The surface I want to take you across is a largely hydrophobic one, where short strands and their surrounding loops offer leucine, phenylalanine and proline side chains, along with stretches of exposed backbone. It belongs to a bacterial PEP-CTERM sorting domain-containing protein, and it was covered by a helical minibinder of 67 residues.

Here is the target: MKTKMRFLRLALFAWLTLCLPAGSWAAITVYFSPQDPVVPVGETFTVDLLADMPTDTVLGWGLDVSFDPSVLSLVEPPAIGPLWTPAPFTMDGDGLAGLAFPLPITGNNILLATLKFEALDPGLSDLLAGATLGDLTEGFPLATGGFAQVNYTAGSVNAVPVPGALLLFGSGLAGLLGLRKRSRK

And here is the starting binder: DEEEEEEEFEELLREIFEALKNGPDPEDAREAYKILEYIARRSKNELIKSWAIAFIRMIRRALEKAQ

Predicted complex (target, then binder):
Amino acid sequence: MKTKMRFLRLALFAWLTLCLPAGSWAAITVYFSPQDPVVPVGETFTVDLLADMPTDTVLGWGLDVSFDPSVLSLVEPPAIGPLWTPAPFTMDGDGLAGLAFPLPITGNNILLATLKFEALDPGLSDLLAGATLGDLTEGFPLATGGFAQVNYTAGSVNAVPVPGALLLFGSGLAGLLGLRKRSRK
Amino acid sequence: DEEEEEEEFEELLREIFEALKNGPDPEDAREAYKILEYIARRSKNELIKSWAIAFIRMIRRALEKAQ
């Protein structure tokens, strides 16, 4: 009877979740580097989206990246890491993906994508990787079947004002810093 | 058997990959999407399902860019 099989699956699922050891939840960690940069308004800069996959071997990945568009703007399409066959993406960071065909990928510090931003206005923008609702707990298909368990670590960007006096001081100091190499040794 | 099925599927994936890697014809991409989606739902081989799913994500995003 299908009802008895459904109860067996629920009991097995509960058993597996109760048996998981503390401190060993995720097989893959997705994160940003630098994690929390401070950047002057008007500057362009890059942030890498990275994955640590120490035990899992993946066939590809698909993620969304979100940020505050009033603080940050992508200046070009995100560059997918060199280990992956890139998939098309949008300028708002939505819909990033990479494919590991024909050779599945594992390892730490694996570059998924590089995001090039411009700081538009002062403020703090979170950087969030993940997926929306639905089948969204899964972003990395596994060579062994199914999807990896993923921990998404947020980043942030603090865009700060550039005072006019600092700009004037910096240009004057740049003229004087024909001297800076002398002070080093 | 299972190993032979995996080899045949890998050859299918290579054909799809080569057809799509340099900017696919949208009609061909839609056909590949339908075939792979059918395989992802119906195959009992977890490796084949996982590859089909990974390719579907790539193809869907390629179709969105082409528009």

The binder's third helix ran along this surface, while its first helix gathered mostly around the target's F101. Each variant was built on the best design so far, which I'll call the template, and compared with it. All the structures and shifts in binding were computed, and none was measured.

We begin with A66->M, after which predicted affinity stayed about level with the template's. The binder's A66, at the end of the third helix, had no lasting contact with the target, and the longer methionine found none either, although the pose shifted. Extra hydrophobic surface presumably offered little without a partner. The template stayed as it was.

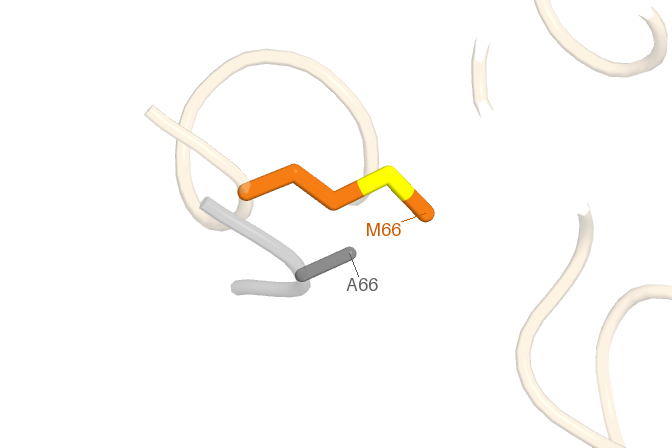
A66->M, with the old side chain in gray and the new in orange; target residues, blue in these close-ups, were too distant to draw here. The close-ups each come from a single predicted structure, whose polar contacts are dashed; some don't hold up in repeat predictions, and the text doesn't count them.

When the variant carrying L13->M and R14->H was set against the template, its predicted binding was inferior. Both original residues sat on the first helix and leaned on the target's F101. Afterwards the binder could not be placed reliably, so I have no new contacts to describe. Leucine and the long aliphatic stem of arginine may have enclosed that ring better than flexible methionine and shorter histidine, but I can't divide the blame. Neither change was kept.

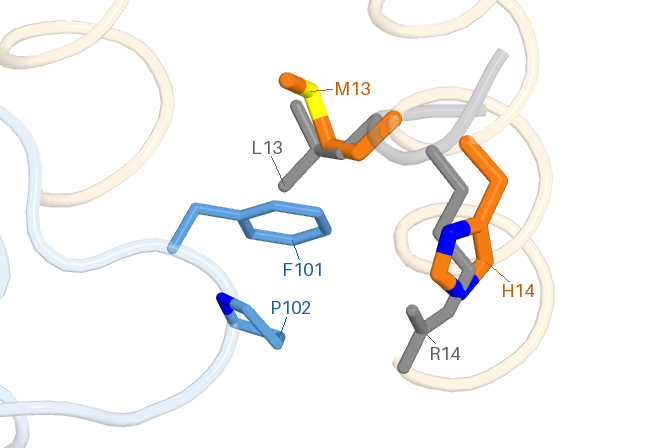
L13->M and R14->H beside the target's F101 and P102.

For M58->E, modelled affinity was lower than the template's. The binder's M58, midway along the third helix, had rested against the target's A87 and L99, and with glutamate no dependable arrangement emerged. The likely reason is that a carboxylate pays heavily to leave water, and those nonpolar side chains offered nothing in return. Methionine stayed.

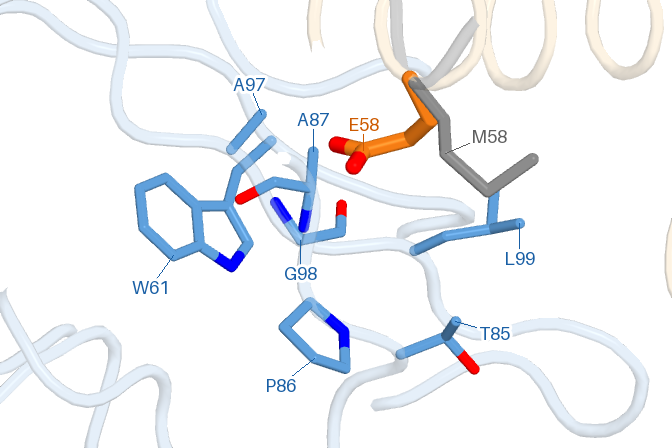
M58->E among target residues including P86, A87, A97 and L99.

With L47->V and S50->V together, the predicted interaction was undermined. Early in the third helix, the binder's L47 had touched the target's A143, and its S50 had made a hydrogen bond to the target's backbone at L142. The variant's position on the target was uncertain. Valine has less reach than leucine, lacks serine's hydroxyl and is a mediocre helix former, and any of these could have mattered. Both changes were dropped.

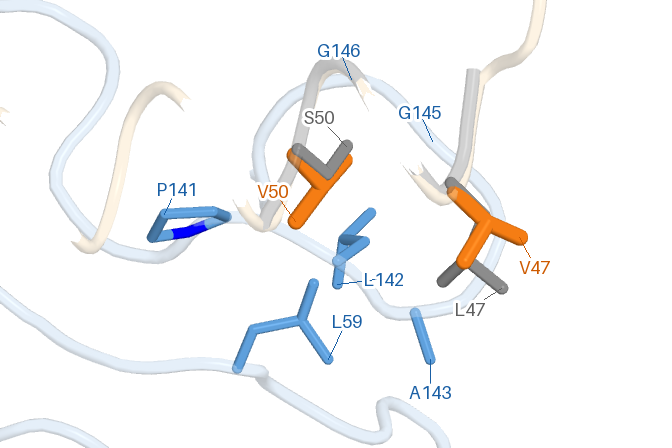
L47->V and S50->V near the target's L59, P141, L142 and A143.

Judged against the template, the variant with S50->N and R61->F had a firmer predicted hold. The binder's N50 still bonded to target backbone, now at A143 instead of L142. Further along that helix, R61 had lain against the target's A87 and G95 and bonded to the backbone of G95, whereas phenylalanine only grazed the target's D135. Elsewhere, the binder's K21 met the target's T85, its R57 lost a bond to the target's E138 backbone, and its M58 left the target's A87.

Those contacts don't readily explain the gain, and neither change was tested alone. Both went into the new template.

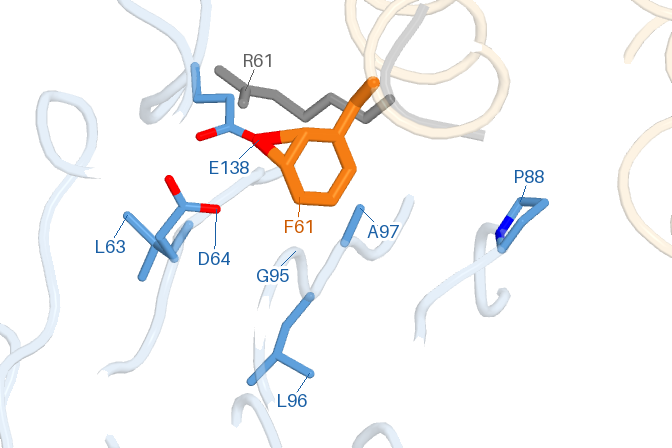
R61->F with target residues including P88, G95, L96 and A97.

The W51->S variant was predicted to be a far weaker binder than this template. From the third helix, the tryptophan had spread across the target's L59, A100, F101, P102 and P104. With serine, the model gave no trustworthy placement. A broad indole ring suits the faces of prolines and aromatic rings, and a small hydroxyl-bearing side chain probably left that whole patch uncovered. The binder kept W51.

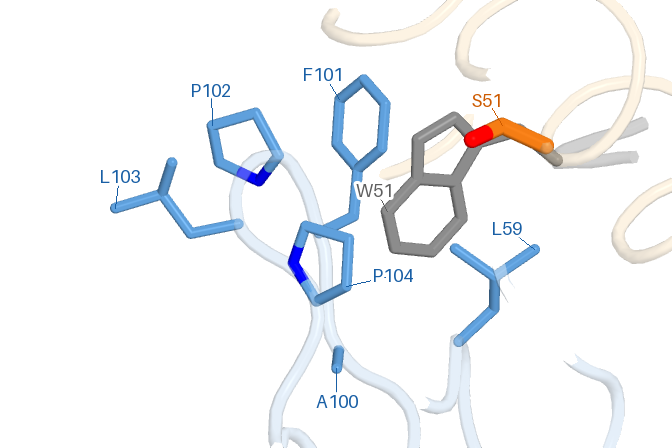
W51->S facing the target's L59 and the loop from A100 to P104.

Following R57->M, predicted affinity rose relative to the template. The arginine, on the third helix, had been resting on the target's F147. Methionine kept that contact and also reached the target's W61, T137, E138, G139 and P141, while the binder's R60 settled against the target's T137. Here a single change earns the credit. My reading is that a flexible, uncharged chain could nestle between rings and loop backbone, where a charged guanidinium was harder to bury. This became the template.

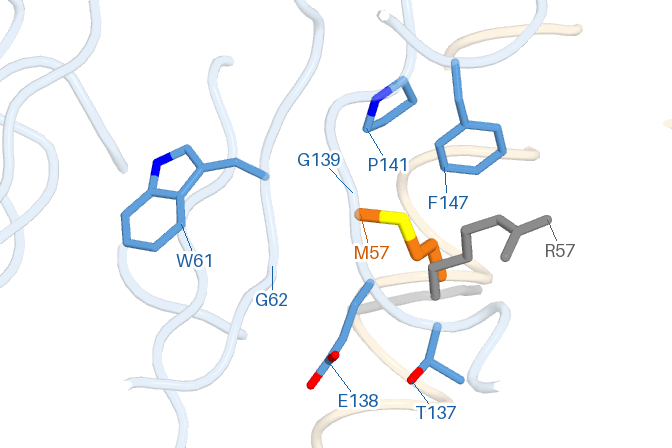
R57->M with the target's W61, T137, E138, G139, P141 and F147.

Next, L20->A with F61->Y was compared with the template, and its computed binding was far inferior. In the template, the binder's F61 had by now come to lie on the target's G95, L96 and A97; tyrosine retained only G95. On the first helix, L20 had touched the target's P88, and alanine touched both P88 and F89. The binder's I16 and D28 also reached the target's F89 and its F17 reached P88, while its L47 left the target's A143.

Notice that new contacts appeared even as the prediction worsened. Perhaps the smaller alanine or the added hydroxyl tipped the binder toward one edge of the site. Neither change went forward.

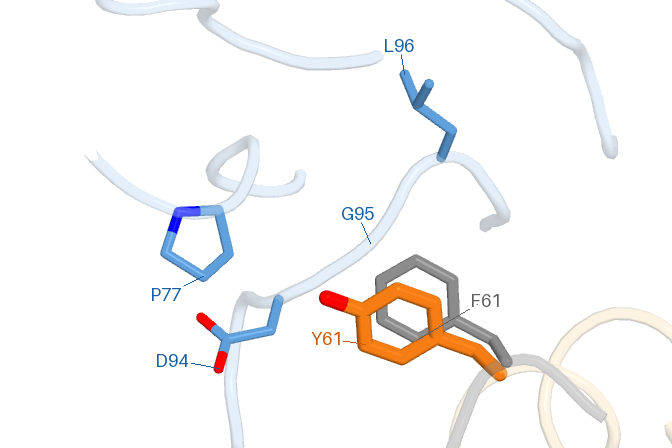
F61->Y near the target's P77, D94, G95 and L96.

For W51->F with M57->S, expected affinity was far lower than the template's. These changes altered both the binder's contact with the target loop around F101 and its contact with the stretch from T137 to P141, and no convincing complex resulted. Phenylalanine is aromatic but smaller than tryptophan, and serine lacks methionine's nonpolar reach. Lost packing is a plausible cause, though we can't tell whether phenylalanine alone would have been tolerated. The pair was discarded.

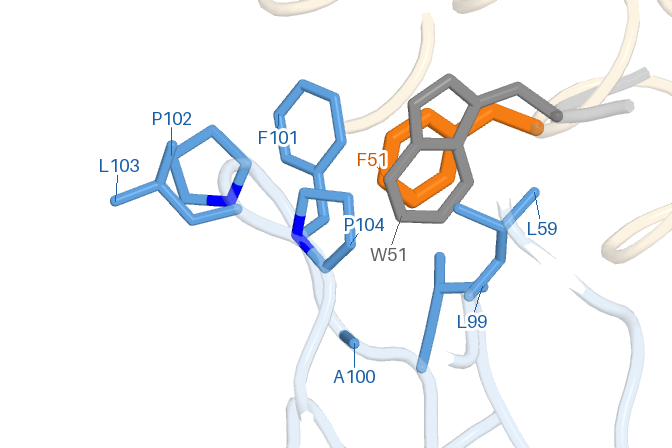
W51->F beside the target's L59, L99, F101, P102 and P104.

As a result of W51->T, the modelled interaction was severely undermined. Where tryptophan had bridged the target's L59 and the proline-rich loop around F101, threonine left the binder without a well-defined seat. This echoed the serine result, suggesting that an extra methyl group came nowhere near replacing the ring system. The template was unchanged.

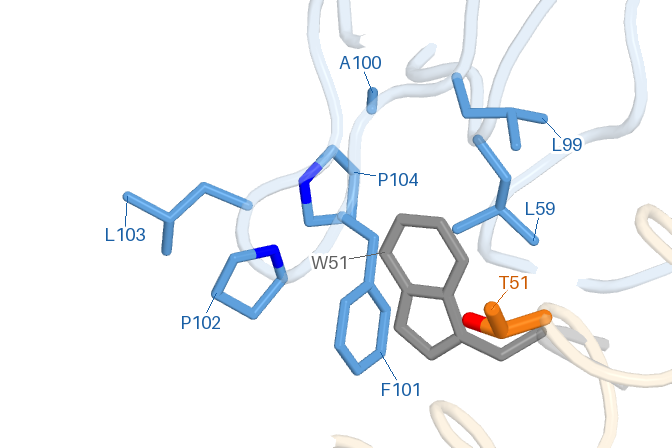
W51->T with the target's L59 and residues L99 through P104.

With F55->Y and E64->R, the binder's predicted grip was far looser than the template's. Both positions were on the third helix, where F55 had pressed against the target's L99 and F101, and E64 had only brushed the target's T137. The new complex was too uncertain to read contacts from. I suspect the cost of burying tyrosine's hydroxyl among nonpolar groups, but the charge reversal may also have contributed. Both were set aside.

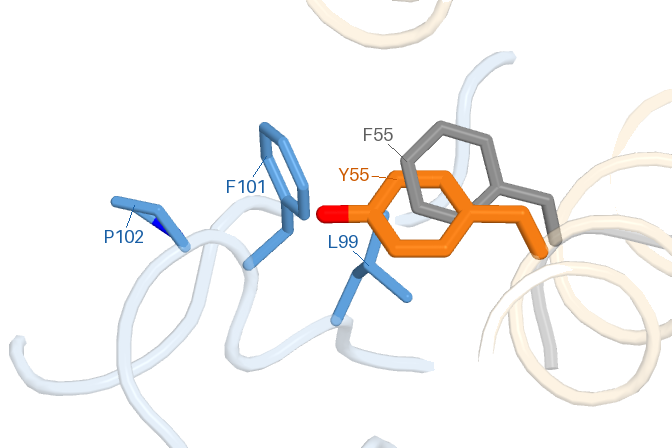
F55->Y next to the target's L99, F101 and P102.

The variant combining L13->N and F61->M was modelled as a much weaker binder than the template. The binder's L13 had helped cover the target's F101, and its F61 had lain along the target's G95 to A97. No reliable binding mode remained. Asparagine is a polar substitute for leucine and less comfortable in a helix, while methionine gives up a flat, rigid face, so either could have been responsible. Neither was adopted.

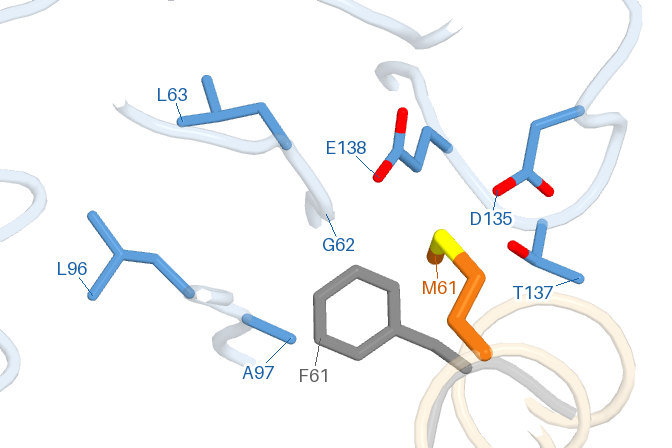
F61->M amid target residues including G62, L96, A97, T137 and E138.

After F17->H and R60->N, predicted affinity increased greatly over the template. On the first helix, F17 had contacted the target's T85, L99 and F101. Histidine gave up L99 but stayed against the other two, adding hydrogen bonds to T85 and to the backbone of F101. On the third helix, R60 had rested on the target's T137, which asparagine scarcely reached. The binder's F61 gained the target's A87, and its K65 formed a salt bridge with the target's D94. Meanwhile its P24 lost the target's F89, and its M57 lost the target's F147.

A ring that can both pack and satisfy polar partners is an attractive explanation, although histidine was never tested alone. Both changes entered the template.

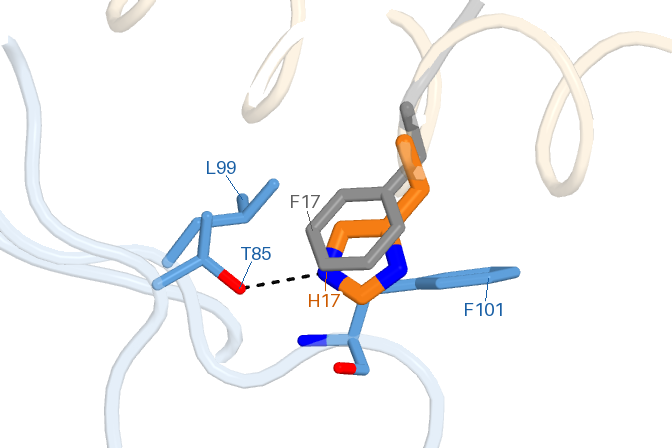
F17->H with the target's T85, L99 and F101.

Set against that template, the variant with G23->D and F55->M showed superior predicted binding. Position 23, in a binder loop, made no persistent target contact before or after. The binder's M55 touched the target's L99 and F101, just as phenylalanine had. The differences lay elsewhere: the binder's K21, P24 and M57 picked up the target's T85, P88 and F147, respectively, while its M57 left the target's W61 and its F61 left the target's A87. A more pliable side chain or an altered loop may have let the helices resettle, but the contacts don't decide the matter. Both changes were carried forward.

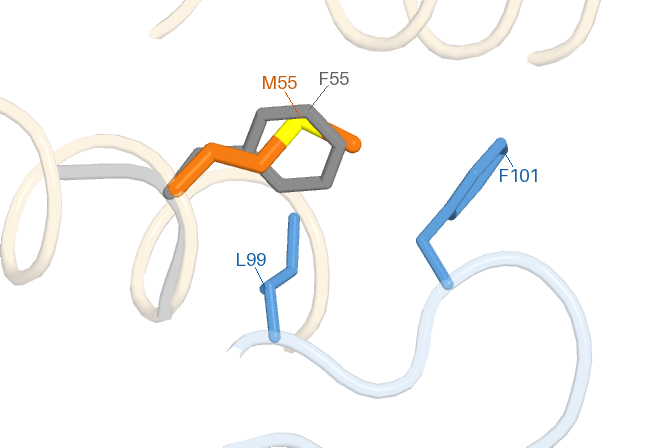
F55->M against the target's L99 and F101.

For R14->F with M55->I, computed affinity was similar to the template's. On the first helix, phenylalanine kept arginine's contact with the target's F101 and added P102. On the third, isoleucine kept the target's L99 but lost F101, and the binder's M58 lost the target's P86 and G98. Gains and losses may have cancelled, or neither change may have mattered much. The template was retained.

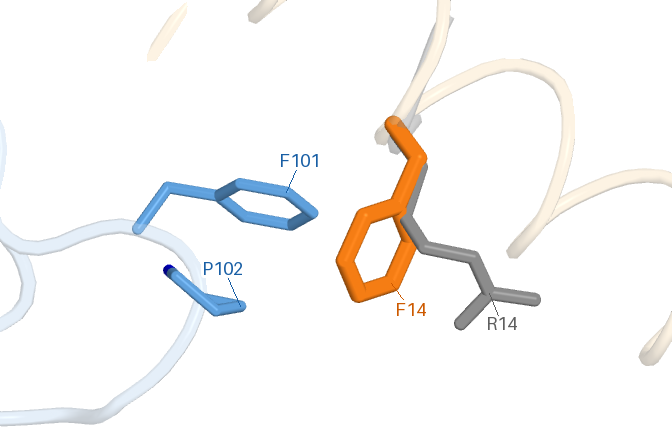
R14->F alongside the target's F101 and P102.

The best design overall therefore carried F17->H, G23->D, S50->N, F55->M, R57->M, R60->N and R61->F. It was predicted to bind far better than the starting binder, with a confidently modelled interface.

Here is its sequence: DEEEEEEEFEELLREIHEALKNDPDPEDAREAYKILEYIARRSKNELIKNWAIAMIMMINFALEKAQ

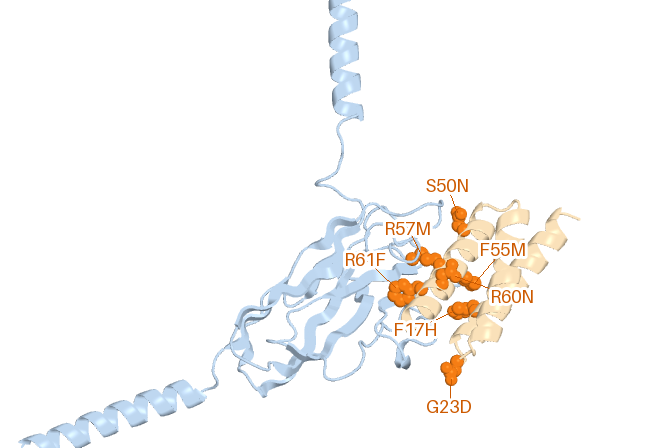
The whole final complex, with the target in pale blue, the binder in pale orange and the side chains that differ from the start as orange spheres.

So what did this target want? The predictions favored a hydrophobic face on the binder's third helix: tryptophan at 51 across the target's F101 loop, methionine at 57 beside the target's P141 and F147, and methionine at 58 over the target's A87 and L99. Those preferences each rested on single changes. Paired changes, which are less conclusive, favored phenylalanine at 61 along the target's G95 to A97, and nonpolar side chains around the target's F101, with leucine at 13 and methionine at 55. They also favored polar groups that had a partner, namely histidine at 17 for the target's T85 and asparagine at 50 for its backbone.

The predictions argued against small polar residues at binder position 51 and against charge at 57 or 58. More tentatively, they disfavored tyrosine at 55 or 61, valines at 47 and 50, and replacing the leucine at 13 or 20.